Interviewer: The target is bacterial leucyl/phenylalanyl-tRNA–protein transferase, with this sequence: MGRSLRKTLKAGVYDIRWDTAFADVITACASTPRPGQDGTWITDEMLEAYVTLHELGFAHSVEAWAGGELKGGFYGVSLGAAFFGESMFAHAPDASKVAFTTAVERFQAWGFHFIDCQVETEHLARFGAEHWPRKRFLQALGRALQEPTRRGRWTEA
The starting binder is a nanobody, with this sequence: QVQLVESGGGSVQAGGSLRLSCAASGSTSSIRMMGWFRQAPGKEREGVAALITSSGSTYYADSVKGRFTVSLDNAKNTVYLQMNSLKPEDTALYYCAAQKLVIENLWDEVFIDYWGQGTQVTVSA
Every structure and every verdict on binding discussed here comes out of computational prediction, and none of it is measured.
The first mutant carries p.Glu104Ser. What does the old residue do, and what happens?

Designer: Residues are numbered straight along each chain, not by an antibody scheme. Glu104 sits in CDR3, the binder's long third loop. Its backbone pairs with the backbone of the target's Ile115, while its acidic side chain lies close to another acid, the target's Asp116.

The modelled interface neither improves nor deteriorates, so Glu104 stays for now. Ser104 keeps the backbone pairing, and its side chain hydrogen-bonds to the target's Asp116 and to the backbone of Ile115 and Cys117. Meanwhile the binder's Asp108 and Val110 lose their contacts with the target's Met1. One inference is that the relief from like charges is offset by those losses.

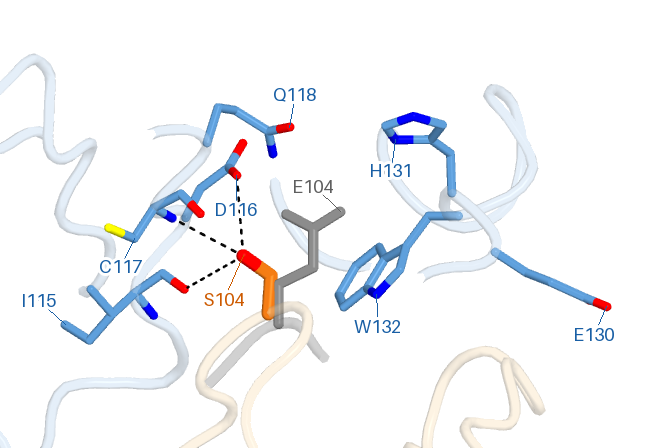
p.Glu104Ser beside the target's Ile115, Asp116 and Cys117, with the old side chain in gray, the new one in orange and target residues in blue. Dashes in these pictures mark polar contacts in a single prediction; the text follows the consensus of the predictions, so the two can differ.

Interviewer: The next mutant has p.Trp107Ile, also in CDR3. What is the tryptophan touching?

Designer: Trp107 lies against the target's Phe127, one aromatic side chain against another.

This swap is computed to be unfavorable, and Trp107 is kept. Ile107 still reaches Phe127, but the neighboring binder residues shift: Asn105 loses its backbone pairing with Phe127, and Leu106 loses contact with the target's Ala125. A likely reason is that isoleucine is smaller and not aromatic, so it makes a weaker partner for Phe127.

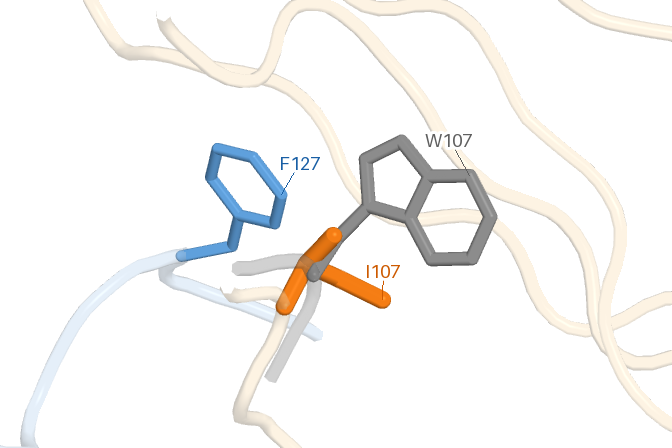
p.Trp107Ile next to the target's Phe127.

Interviewer: Now two swaps arrive together, p.Ser55Trp and p.Phe111Tyr. Where are they?

Designer: Ser55 is in CDR2, where it rests against the target's Arg136 and its backbone hydrogen-bonds to that residue. Phe111 is in CDR3, set against the target's Phe100, Thr101 and Val104, with its backbone hydrogen-bonded to Gln108.

The pair makes a better predicted binder, and both swaps are carried forward. Trp55 now covers the target's Phe114, Arg136, Phe137 and Ala140. Tyr111 holds the same neighbors as the phenylalanine did and adds a hydrogen bond to Thr101. The larger aromatic surface at 55 and the added hydroxyl at 111 could each help, but the swaps come as a pair, so neither can be given the credit.

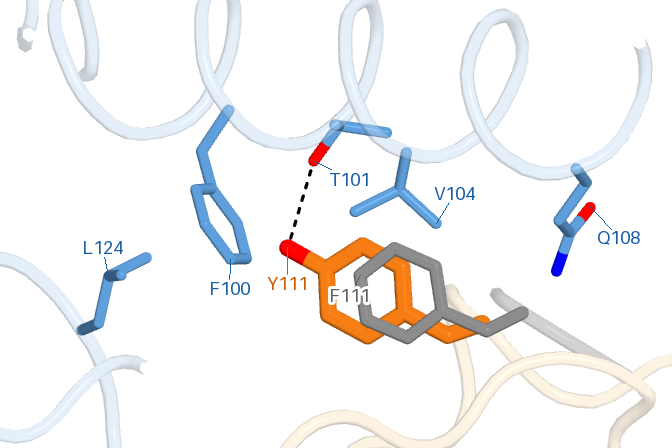
p.Phe111Tyr among the target's Phe100, Thr101 and Val104.

Interviewer: Next to the new tryptophan is Ser54. What about p.Ser54Ile?

Designer: Ser54, in CDR2, only grazes the target's Arg136, Ala140 and Arg143.

Against the best design so far, this mutant comes out level, so Ser54 stays. Ile54 makes equally light contact with Ala140 and Arg143. Around it, some contacts are exchanged: Trp55 leaves the target's Phe114 and meets Trp132 instead. The side chain at 54 probably touches too little of the target for its greasiness to matter.

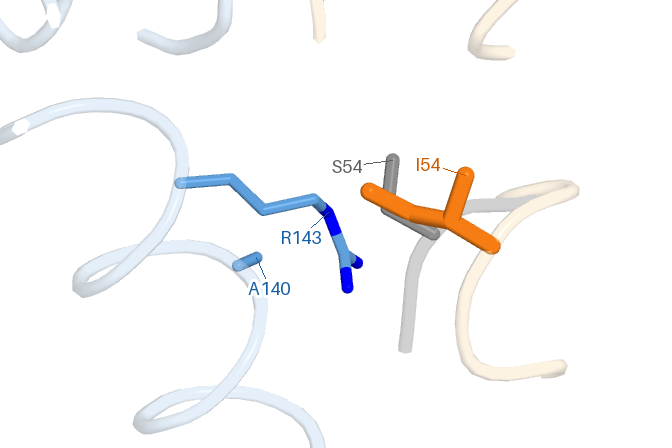
p.Ser54Ile near the target's Ala140 and Arg143.

Interviewer: Back to CDR3 for p.Leu106Ile. What does Leu106 hold on to?

Designer: It is nestled against the target's Phe100, Leu124 and Ala125.

The modelled interface deteriorates sharply, and Leu106 is retained. The model can't place this mutant on the target with any confidence, so there are no new contacts to read. Leucine and isoleucine match in size and polarity, so neither property explains the drop. The different branching of the side chain may matter here, but that is a tentative inference.

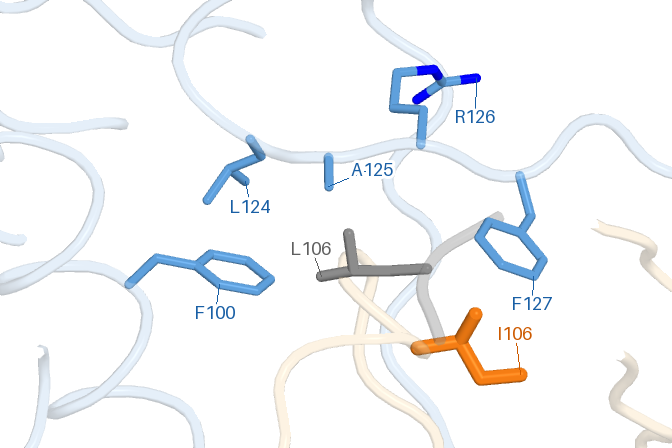
p.Leu106Ile laid onto the earlier design's pose, near the target's Phe100, Leu124 and Ala125.

Interviewer: The following mutant has p.Val102Pro together with p.Leu106Ile. What does Val102 contribute?

Designer: Val102 pairs through its backbone with the target's His113 and Ile115, and its side chain meets Phe114. Leu106 has the contacts just described.

This is a far poorer predicted binder, and neither swap is kept. Again the model gives no trustworthy placement. Proline lacks the backbone hydrogen that such pairing can use, so it is a doubtful fit at 102. Still, p.Leu106Ile is just as damaging in category when tried alone, so the proline's own effect stays unknown.

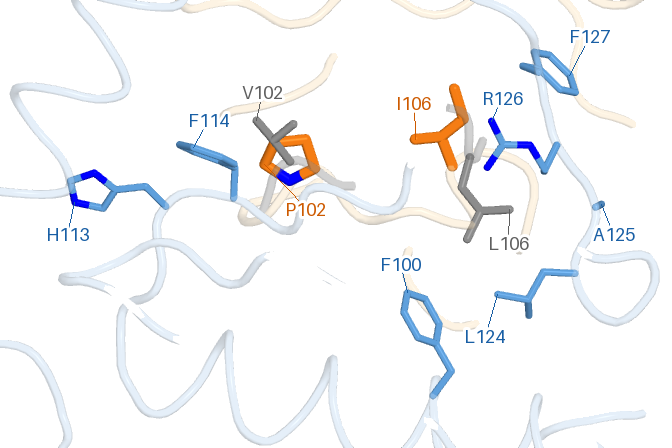
p.Val102Pro and p.Leu106Ile laid onto the earlier design's pose, near the target's His113, Phe114 and Leu124.

Interviewer: And p.Val102Ala, on its own?

Designer: The starting point is the same: backbone pairing with the target's His113 and Ile115, and a side chain against Phe114.

Here the swap is computed to be favorable, and Ala102 joins the best design so far. It keeps all of those contacts, while the binder's Ile103 loses its touch on the target's Phe100. Nothing in the contacts accounts for the gain. Perhaps a smaller side chain simply sits more easily in this spot.

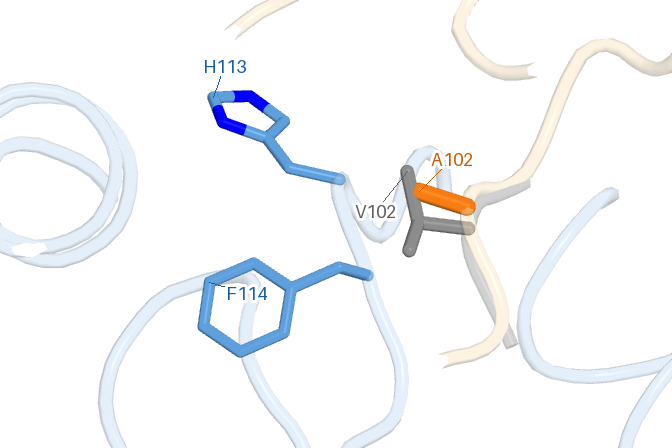
p.Val102Ala beside the target's His113 and Phe114.

Interviewer: Position 54 comes up again, with p.Ser54Ala. Does Ser54 still sit where it did?

Designer: Yes, lightly against the target's Arg136, Ala140 and Arg143.

The prediction doesn't separate this mutant from the best design so far, and the serine stays. Ala54 brushes Ala140 and Arg143, much as before. Losing a small hydroxyl probably matters little where contact is so slight.

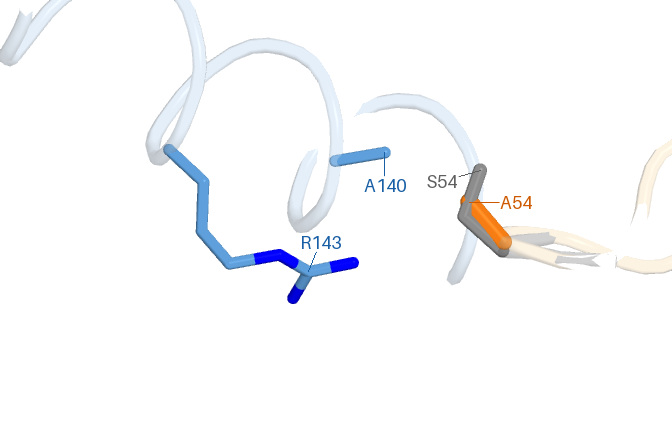
p.Ser54Ala near the target's Ala140 and Arg143.

Interviewer: What about a longer polar side chain there, p.Ser54Gln?

Designer: The serine being replaced has the same faint contacts with Arg136, Ala140 and Arg143 of the target.

Once more the modelled interface holds steady, and Ser54 remains. Gln54 lightly meets the target's His113, Ala140 and Arg143, and the binder's Trp107 gains a backbone pairing with Ala125. The extra length seems to find no firm partner, which would explain the flat result.

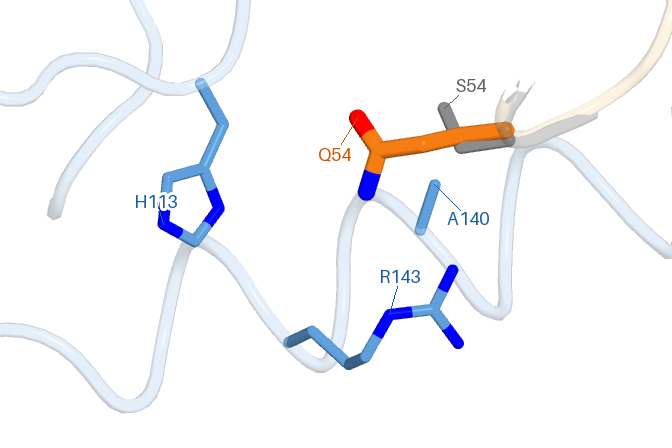
p.Ser54Gln near the target's His113, Ala140 and Arg143.

Interviewer: Now p.Ala102Phe, a large aromatic at the position that has just become alanine. What is there to lose?

Designer: Ala102 has its backbone pairing with the target's His113 and Ile115, plus contact with Phe114.

This is a much poorer predicted binder, so Ala102 stays. Phe102 keeps every one of those contacts and even adds the target's Trp132. Around it, though, Trp55 loses the target's Phe114 and Phe137, and the binder's Ser57 loses Trp132. The likely reason is bulk: the larger ring seems to disturb its neighbors.

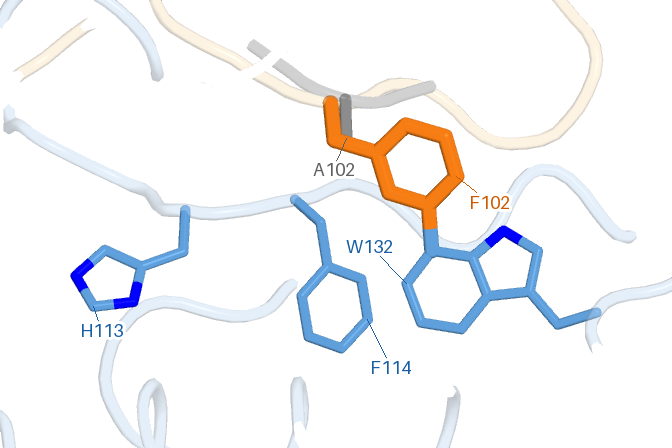
p.Ala102Phe beside the target's His113, Phe114 and Trp132.

Interviewer: One position earlier, there is p.Leu101Lys. What surrounds Leu101?

Designer: It is well enclosed, touching the target's Gln108, Phe112, His113, Phe114 and Ile115.

The swap is computed to be strongly unfavorable, and Leu101 is kept. The model finds no placement it can trust, so there are no contacts to compare. Lysine brings a positive charge into largely greasy surroundings, and that probably costs more than its length can repay.

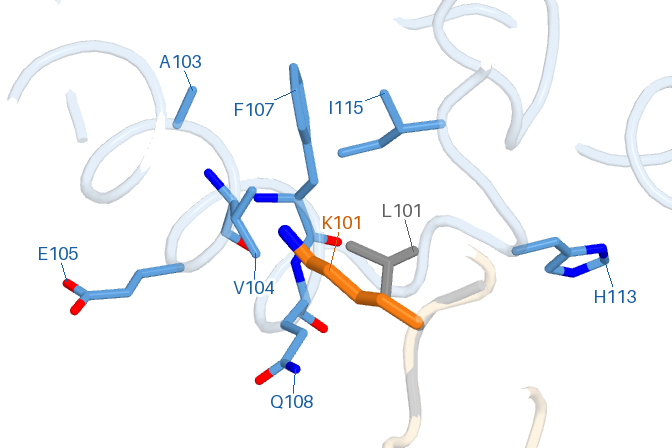
p.Leu101Lys laid onto the earlier design's pose, near the target's Gln108, His113 and Ile115.

Interviewer: p.Glu104Ser returns, this time on the updated design. What is Glu104 doing now?

Designer: Its backbone still pairs with the target's Ile115, and its side chain is still near the like-charged Asp116. It also touches and hydrogen-bonds to the target's Trp132.

This time the mutant is a better predicted binder, and Ser104 is carried forward. The serine keeps the backbone pairing and the contact with Trp132, and its side chain hydrogen-bonds to Asp116 and to the backbone of Cys117. Removing a negative charge beside Asp116 plausibly helps. The same relief brings no gain in the earlier background, however, so the surrounding residues appear to matter too.

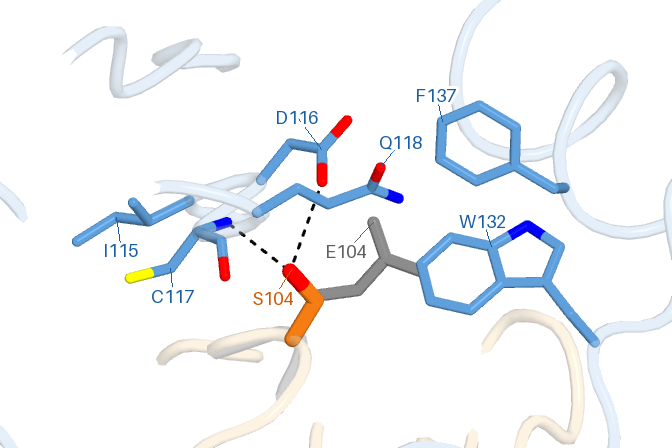
p.Glu104Ser in the updated design, near the target's Ile115, Asp116, Cys117 and Trp132.

Interviewer: Next come p.Arg32Asn and p.Tyr111Asp together. What do the old residues do?

Designer: Arg32, in CDR1, lies against the target's His113. Tyr111 covers the target's Phe100, Thr101 and Val104.

The modelled interface deteriorates, and both old residues stay. Asn32 has no lasting contact with the target, and Asp111 merely grazes Val104, although the binder's Val110 gains Thr101. A small charged side chain is a poor stand-in for an aromatic one in that setting, but the loss at 32 may contribute as well. The two effects can't be separated.

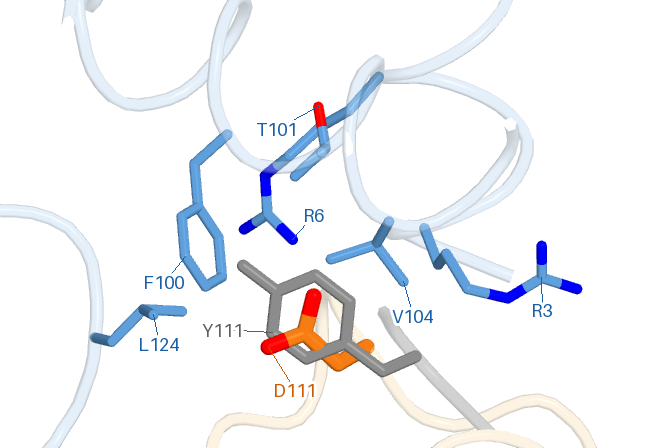
p.Tyr111Asp near the target's Phe100, Thr101 and Val104.

Interviewer: Then another pair, p.Ile103Val and p.Asp113Thr. What is at stake there?

Designer: Ile103 touches the target's Phe100, Val104 and Ile115. Asp113 hydrogen-bonds to the target's Gln108. Both are in CDR3.

There is no predicted change of note, so the best design so far keeps Ile103 and Asp113. Val103 holds Phe100 and Ile115 but lets go of Val104, and Thr113 has only faint contact with Gln108. Elsewhere, the binder's Asn105 gains the target's Arg126, and Tyr111 gains a backbone hydrogen bond to Gln108. Those gains may balance the losses, since valine is only slightly smaller than isoleucine and just as greasy.

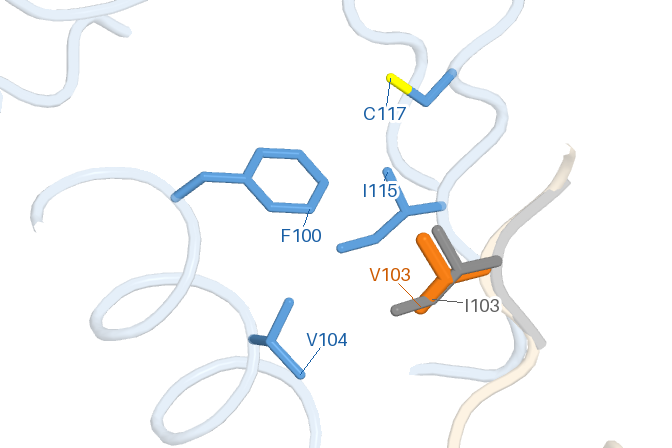
p.Ile103Val near the target's Phe100, Val104 and Ile115.

Interviewer: And p.Trp107Phe with p.Asp113Arg?

Designer: Trp107 rests on the target's Phe127, and Asp113 has its hydrogen bond to Gln108.

The pair makes a poorer predicted binder, and neither swap is adopted. Phe107 has only a glancing contact with Phe127, and Arg113 is no closer than that to Gln108. The binder's Asn105 also loses its side-chain hydrogen bond to the backbone of the target's Cys117, while Val110 gains Arg6. Phenylalanine is aromatic but smaller than tryptophan, which may explain the weaker contact at 107, though the arginine could share the blame.

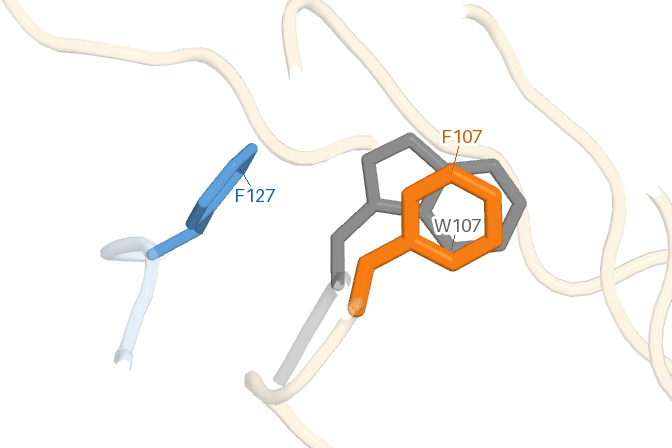
p.Trp107Phe next to the target's Phe127.

Interviewer: Which design stands at the end, and how does it compare with the start?

Designer: It is the one carrying p.Ser55Trp, p.Val102Ala, p.Glu104Ser and p.Phe111Tyr. It is a far better predicted binder than the starting nanobody, and the model places it on the target with confidence. Its sequence is: QVQLVESGGGSVQAGGSLRLSCAASGSTSSIRMMGWFRQAPGKEREGVAALITSWGSTYYADSVKGRFTVSLDNAKNTVYLQMNSLKPEDTALYYCAAQKLAISNLWDEVYIDYWGQGTQVTVSA

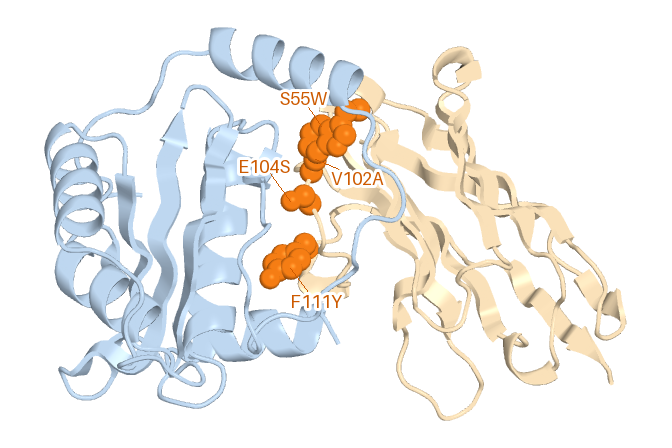
The whole final complex, with the target in pale blue, the binder in pale orange and the changed side chains as orange spheres.

Interviewer: So what does this target want from a binder?

Designer: The predictions favor a CDR3 that pairs its backbone with the target's strand around His113 and Ile115 and sets greasy side chains on either side. Position 101 calls for a greasy residue such as leucine, and a lysine there is best avoided. Position 102 favors a small side chain: alanine is predicted to beat valine, and phenylalanine is much worse. Proline there remains unjudged.

At 104, beside the target's Asp116, a small polar serine does as well as glutamate or better, depending on the background. Position 106 should stay leucine, since even isoleucine is strongly disfavored. Position 107 favors tryptophan against the target's Phe127. Isoleucine is worse there, and phenylalanine looks worse too, though it is tried only alongside a second swap.

The evidence is softer where swaps arrive together. Tryptophan at 55 and tyrosine at 111 are favored as a pair. Aspartate at 111 looks unwise, but it is tested only with the loss of Arg32. Valine at 103 and threonine at 113 seem tolerable together, while arginine at 113 is an open question. Position 54, at the edge of the contact, accepts serine, alanine, isoleucine or glutamine with no predicted difference, so effort is better spent elsewhere.